Fitting a nanobody to an acidic, partly hydrophobic helical site

A surface that mixes carboxylates with hydrophobic side chains poses a chemical problem: a binder must cover the nonpolar patch without stripping water from charges it cannot pair. The target here, a bacterial tRNA uridine(34) hydroxylase N-terminal domain-containing protein, offers such a site across two helical stretches and a loop. All structures and binding changes described are computed, not measured.

Target sequence: MEKQYRVLLYYQYVPIEDPETFTAEHLAFCKELGLLGRILVSAEGLNGTVSGTIEQTDKYMQALKEDPRFASMPIKIDEADGHAFKKCTSVIGMN

Starting nanobody: QVQLQESGGGSVQPGGSLTLSCAASGYTGYMNHVGWFRQAPGKENEGVAAINTGTGRTTYADSVKGRFTISRDNAKDTVYLRMNSLKPEDTAIYYCASTRGFTASFSTFKYWGQGTQVTVSS

In silico complex, binder last:
């Protein structure tokens, strides 16, 4: 049986100069991809948990890898059967 | 393979206008930023304008604020640079660029077009 979903867990200490702008743009990106989860953003870094389909999570990880702040960030990946994240929690920027 | 193709370059007199277009093809992912850069002879690349594809937020170099406008079409596969009140100093090869990353600076843009020449002279 092929798993259809992933849960991604990650964090990174790295300066983020404008956390409010980053949060708004990152939320728009996640909504466009169809990801669910919770992402905490501050001037000191990023801490997130997101879920989506294989395709959605592949696109998300590619965006992280193309950002110099996150390109080397370890991502824990769990595979799941379509209900890895049961409730929609908006992507949230927090300090 | 992502491909970016600029068009709309040409020669105009000072004070004139041009609109550049950047058509994207071969996209297999979401591009967080699309932007325009330019290179005049003997000079380094300069960021001109960028747009965030999700929020529509735009940024401009100080040298072009109030004269240039970046925008994106409803189908989201073409980005425009409307250039008004052109000056000889705007003469350059203009490049469209894009990135999947979250930072819109010269060093973070990964996908580049071939460039289109803009010449402003009397």
């Amino acid at each position: 049986m092929e798993k259809q979903y992933r849960v991604l867990l990650y964090y990174q200490y790295v300066p983020i100069e404008d956390p409010e702008t980053f949060t708004a743009e990152h939320l728009a990106f996640c909504k466009e991809l169809g990801l669910l989860g919770r992402i905490l953003v501050s001037a000191e870094g990023l801490n997130g948990t997101v879920s989506g389909t294989i395709e959605q999570t592949d696109k998300y990880m590619q965006a992280l890898k193309e950002d110099p702040r996150f390109a080397s960030m370890p991502i824990k990946i769990d595979e799941a059967d379509g209900h890895a994240f049961k409730k929609c929690t908006s992507v949230i920027g927090m300090n | 393979q992502v491909q970016l193709q600029e068009s709309g370059g040409g020669s105009v007199q000072p004070g004139g206008s041009l609109t550049l277009s950047c058509a994207a093809s071969g996209y297999t992912g979401y591009m967080n930023h699309v932007g325009w850069f330019r290179q005049a002879p003997g000079k380094e690349n300069e960021g001109v304008a960028a747009i965030n594809t999700g929020t529509g937020r735009t940024t401009y170099a100080d040298s072009v604020k109030g004269r240039f406008t970046i925008s994106r079409d409803n189908a989201k596969d073409t980005v425009y640079l409307r250039m008004n009140s052109l000056k000889p100093e705007d003469t350059a090869i203009y490049y469209c660029a894009s990135t999947r990353g979250f930072t819109a600076s010269f060093s973070t843009f990964k996908y580049w077009g071939q460039g289109t020449q803009v010449t402003v002279s009397s």

Residues are numbered sequentially along each chain, not by an antibody scheme. Each variant is built on and compared with the working design, the best so far.

The first variant makes the CDR3 substitution G101A, at a glycine that only grazes target Ala63, Glu66 and Asp67. Predicted affinity increases. Ala101 rests against target Asp67, to which binder Thr103 gains a backbone hydrogen bond, although some neighbouring contacts are lost. The methyl group may fill a small gap or steady the loop. G101A is carried forward.

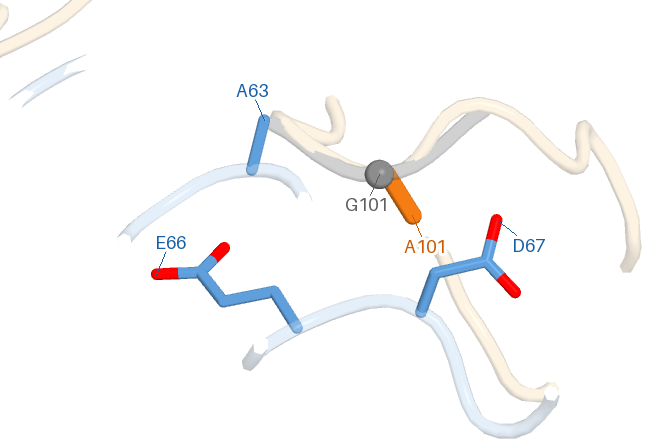
G101A beside target Ala63, Glu66 and Asp67, with the old side chain gray, the new one orange and target residues blue. Only one of the repeated predictions is pictured each time, with dashes for its possible hydrogen bonds; some don't hold up in repeat predictions, and the text doesn't count them.

Next come R57F, R100S and F102V. In CDR2, Arg57 touches target Thr21 and forms a salt bridge with Glu25. In CDR3, Arg100 touches target Gln62 and pairs with Glu66, while Phe102 nestles among target Phe22, His26, Phe29, Ala63, Leu64 and Phe70. The modelled interface deteriorates sharply, and no reliable binding geometry emerges. Losing two charge pairs and a buried ring together is a plausible cause.

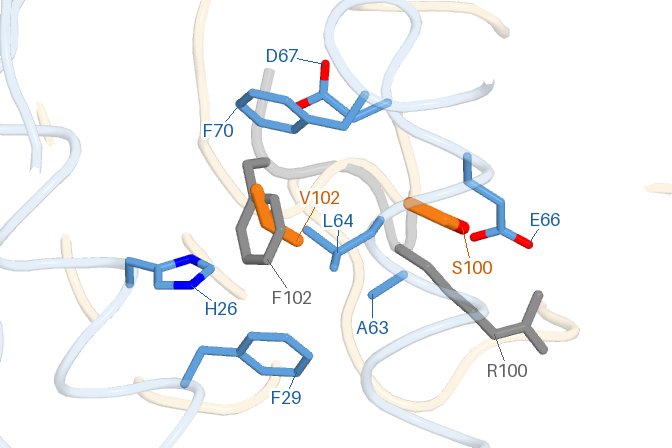
F102V and R100S with target His26, Phe29, Leu64 and Glu66.

Another variant combines G29Q, at a CDR1 glycine with no lasting target contact, with R57K at the bridge to target Glu25 and F102W in the hydrophobic pocket. Predicted affinity decreases greatly, leaving the nanobody's placement uncertain. Charge and aromaticity are preserved, so side-chain shape may matter.

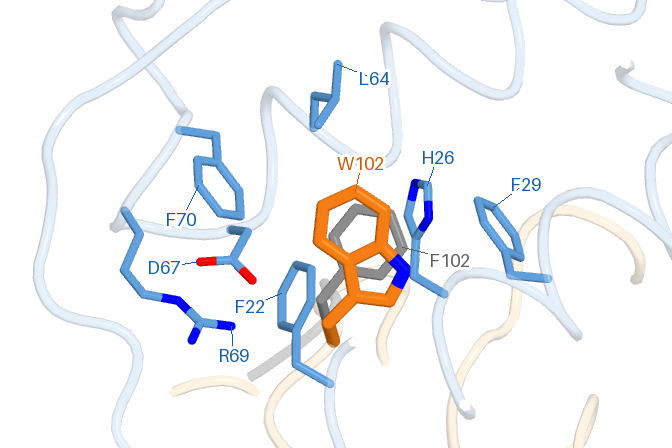
F102W among target Phe22, His26, Phe29 and Phe70.

Y30D, R57S and F102Y alter the same bridge and pocket, along with CDR1's Tyr30, which lies against target Phe29 and Glu32. The modelled interaction gets much weaker, with no dependable arrangement. Aspartate could repel target Glu32, and tyrosine's hydroxyl could be costly to bury.

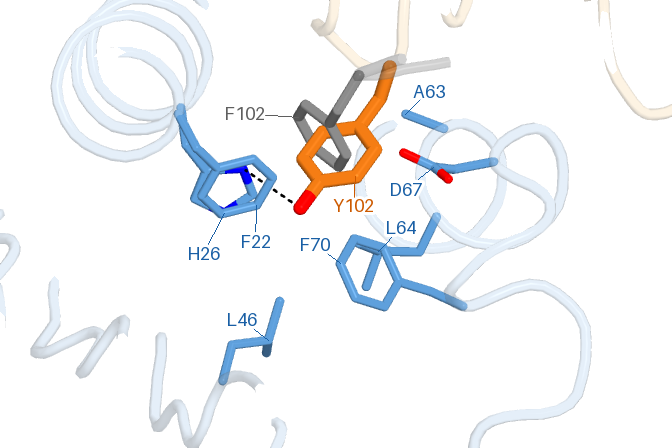
F102Y among target Phe22, His26, Leu64 and Phe70.

G29I, R100K and Y111F replace the binder's unengaged glycine, its arginine paired with target Glu66, and a CDR3 tyrosine that skims that glutamate. Predicted affinity decreases steeply, and the complex cannot be placed with confidence. A shorter cation and a missing hydroxyl may serve the carboxylate poorly, though the added isoleucine could also interfere.

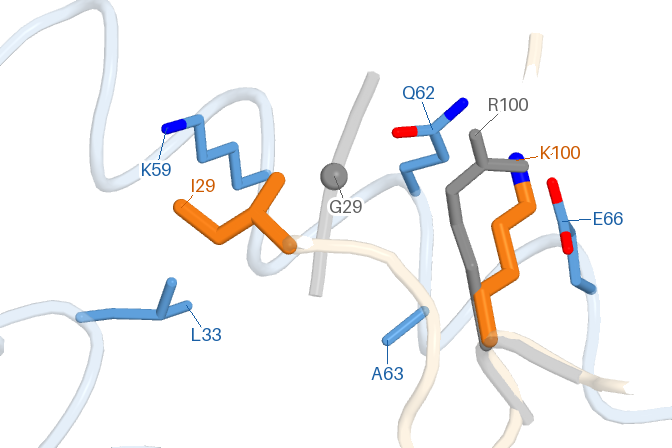
R100K and G29I, laid onto the earlier design's pose, near target Leu33, Lys59 and Glu66.

In CDR1, Y30I changes the tyrosine lying on target Phe29 and Glu32, and H33Y a histidine that hardly reaches target Glu25. The modelled interface improves. Ile30 keeps both partners and adds target Leu33, while Tyr33 hydrogen-bonds to target Glu25. Binder Phe102 gains a backbone hydrogen bond to target Arg69, as binder Thr103 loses its bonds to target Asp67 and Arg69. Either the nonpolar packing or the new donor could be responsible, and both substitutions join the working design.

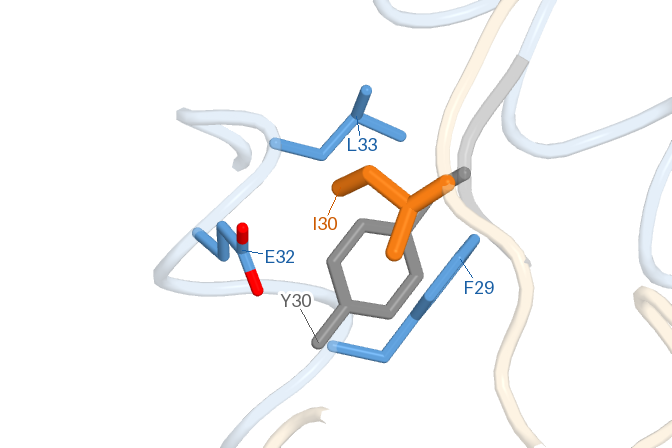
Y30I beside target Phe29, Glu32 and Leu33.

G29A, G54R and R100N follow. Binder Gly29 now brushes target Lys59, CDR2's Gly54 grazes target Ala28 and Glu32, and binder Arg100 contacts target Gln62 and Ala63 while pairing with Glu66. The modelled interaction gets stronger. Arg54 lies along target Ala28 and Phe29 and forms a salt bridge with Glu32, while Asn100 hydrogen-bonds to target Glu66. Binder Tyr27, Ala29 and Ile30 meet target Lys59, the isoleucine leaving target Glu32 and Leu33. The new bridge and packing may outweigh the bridge given up. All three substitutions are kept.

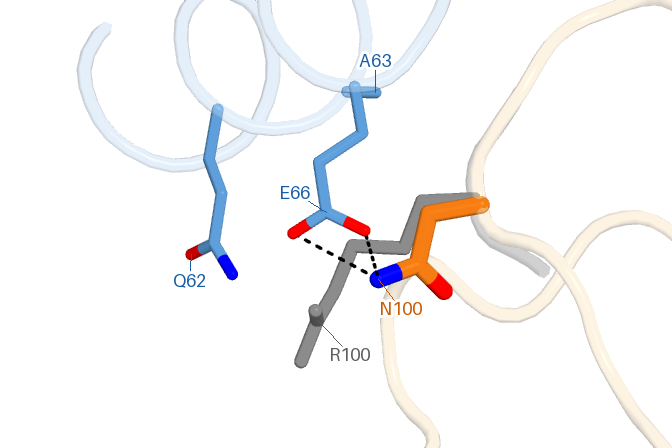
R100N beside target Gln62, Ala63 and Glu66.

N52Y and T55H change two CDR2 residues touching target Glu25, the asparagine through a hydrogen bond, while F102V changes the pocket residue. Predicted affinity decreases markedly, and no trustworthy complex results. Larger rings may crowd the glutamate while valine underfills the pocket.

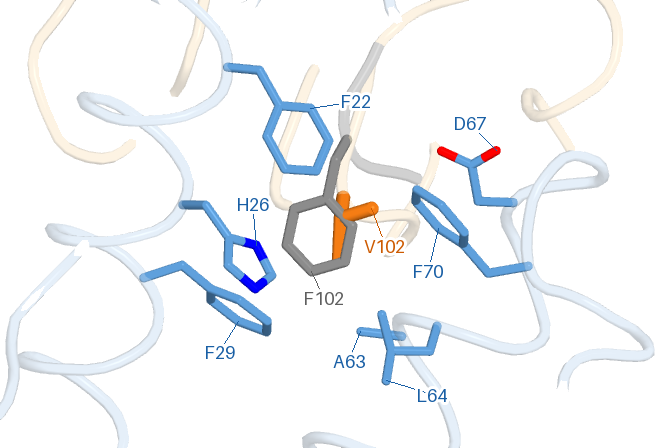
F102V among target Phe22, His26, Phe29 and Leu64.

R57L and F102A put aliphatic groups in place of the arginine paired with target Glu25 and the ring in the pocket. The modelled interaction becomes far weaker, without a settled orientation. Leucine cannot pair with a carboxylate, and alanine probably leaves a cavity.

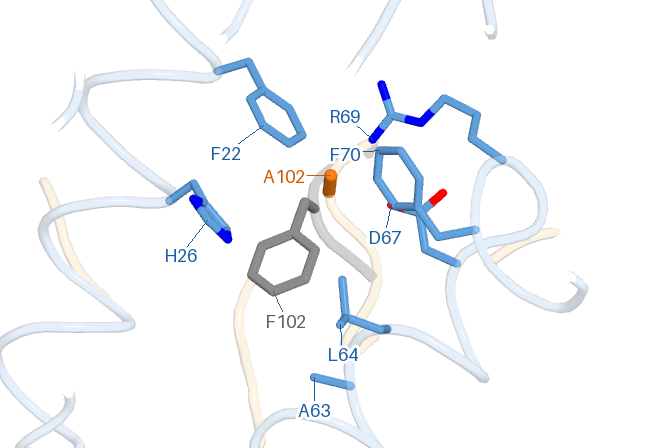
F102A, laid onto the earlier design's pose, with target Phe22, His26, Leu64 and Phe70.

Y111L alone replaces the CDR3 tyrosine, which in the working design touches and hydrogen-bonds to target Glu66. The modelled interface deteriorates greatly. Leu111 makes no persistent contact, binder Ile30 loses target Ala63, and binder Asn52 loses its hydrogen bond to target Glu25. This single substitution isolates the tyrosine's importance, which probably comes from its reach and hydroxyl.

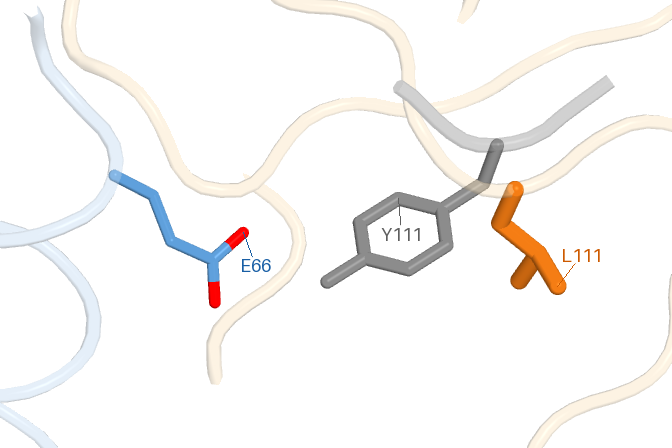
Y111L beside target Glu66.

I30T, F102V and Y111G change the isoleucine spanning target Phe29, Lys59, Gln62 and Ala63, the pocket ring, and the tyrosine bonded to target Glu66. There is a large decrease in predicted affinity, and the binding geometry is unresolved. All three side chains shrink, likely removing packing across the site.

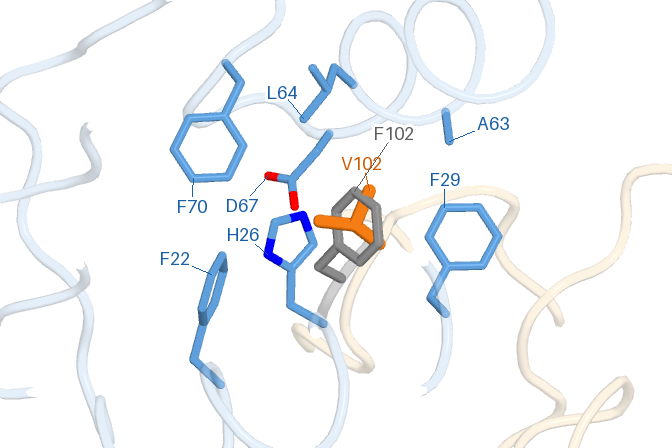
F102V with target Phe22, Phe29, Ala63 and Phe70.

Y33I and N100F replace binder residues hydrogen-bonded to target Glu25 and Glu66, respectively. The modelled interaction gets much weaker, with no credible placement. Neither new side chain can donate a hydrogen bond, so both carboxylates may be covered without compensation.

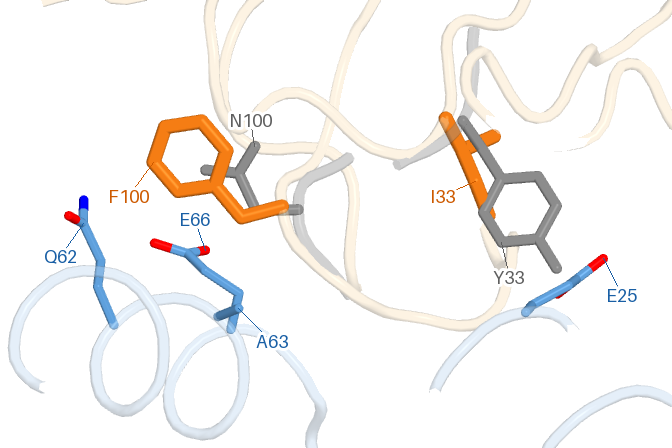
N100F and Y33I with target Glu25, Gln62, Ala63 and Glu66.

T53V changes a CDR2 residue without stable target contact, alongside N100L at the bond to target Glu66 and A101G against target Asp67. Predicted affinity decreases sharply. Val53 stays unengaged, Leu100 touches target Glu66 without a hydrogen bond, and Gly101 only skims the surface. Binder Tyr111 also loses its bond to that glutamate. Both the missing donors and the reversal of G101A probably contribute.

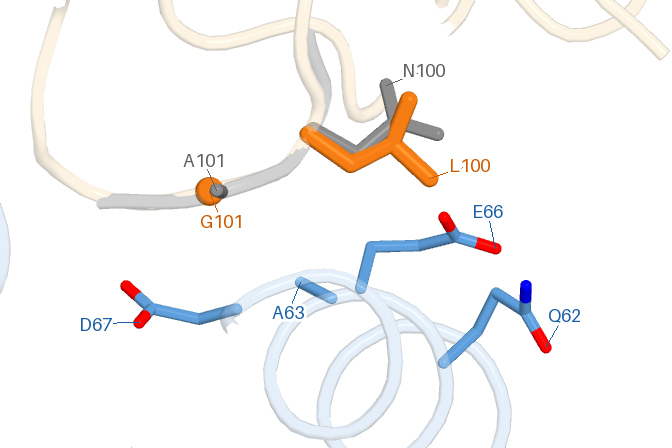
N100L and A101G beside target Gln62, Ala63, Glu66 and Asp67.

In CDR3, N100R replaces the asparagine bonded to target Glu66, and T103G a threonine resting on target Arg69. The modelled interface deteriorates severely. Arg100 regains its salt bridge and Gly103 makes a backbone hydrogen bond to target Glu25. Other contacts rearrange around that glutamate, while binder Ile30 leaves target Lys59 and binder Asn32 leaves target Phe29. These mixed changes do not clearly explain the loss, though glycine may loosen the loop.

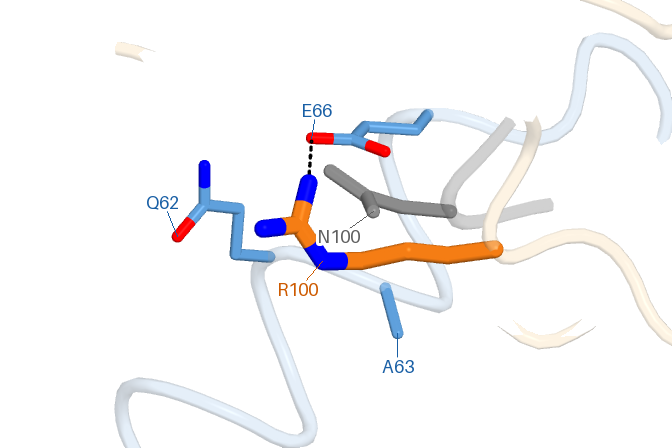
N100R beside target Gln62, Ala63 and Glu66.

Y27A and N32Q change CDR1 residues lying on target Lys59 and Phe29, respectively, and F102Q changes the pocket ring. Predicted affinity decreases greatly, with no well-defined complex. A polar amide probably suits the hydrophobic pocket poorly, though the CDR1 changes may contribute.

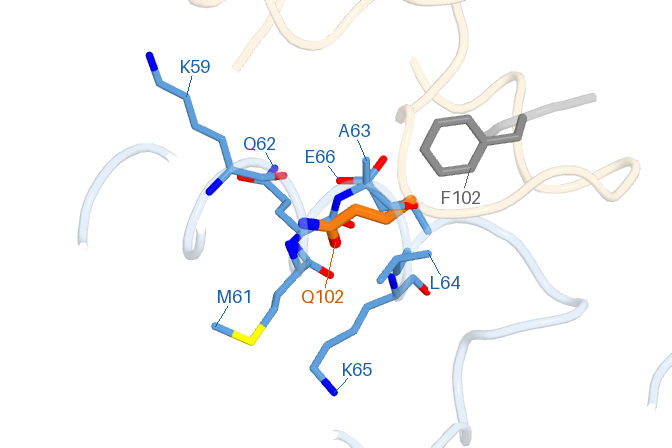
F102Q, laid onto the earlier design's pose, near target Gln62, Ala63, Leu64 and Glu66.

R54I, R57E and K110N replace the arginines paired with target Glu32 and Glu25, plus a CDR3 lysine that brushes target Glu66. The modelled interaction gets far weaker, and its geometry is uncertain. Removing three positive charges and adding a negative one likely works against this acidic surface.

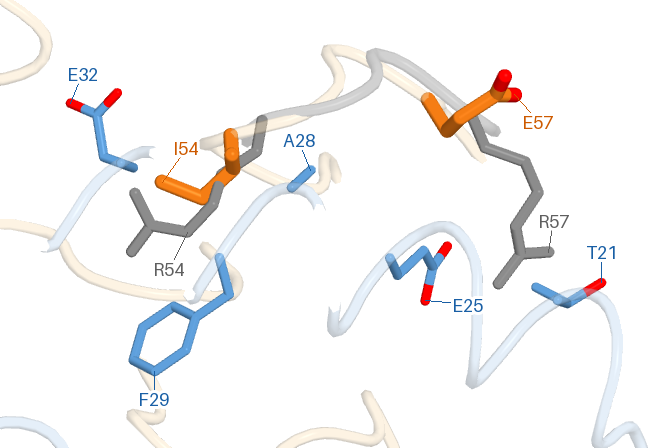
R54I and R57E with target Thr21, Glu25, Ala28, Phe29 and Glu32.

The best design overall carries G29A, Y30I, H33Y, G54R, R100N and G101A. Its predicted affinity is far higher than the starting nanobody's, and its interface is modelled with confidence.

Final sequence: QVQLQESGGGSVQPGGSLTLSCAASGYTAIMNYVGWFRQAPGKENEGVAAINTRTGRTTYADSVKGRFTISRDNAKDTVYLRMNSLKPEDTAIYYCASTNAFTASFSTFKYWGQGTQVTVSS

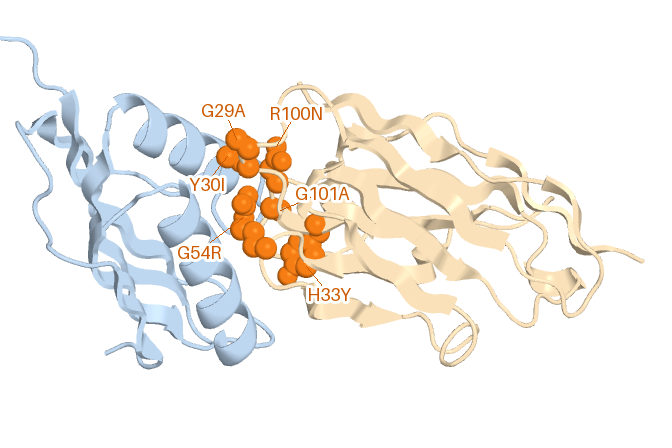
The whole final complex, with the target pale blue, the binder pale orange and side chains that differ from the start as orange spheres.

The predictions favor a hydrophobic anchor surrounded by partners for the target's carboxylates. Binder Phe102 fills the pocket between the helices, and every variant replacing it fares far worse, although none changes it alone. Target Glu25 is best served by a cation and hydrogen-bond donors (binder Arg57, Tyr33 and Asn52), target Glu32 by binder Arg54, and target Glu66 by neutral donors (binder Asn100 and Tyr111). Alanines at binder positions 29 and 101 and isoleucine at 30 complete the packing. Only the preferences for Ala101 and Tyr111 rest on single substitutions; the others are inferred from combinations. The predictions argue against resizing the anchor or making it polar, replacing glutamate partners with nonpolar groups, and bringing negative charge to this face.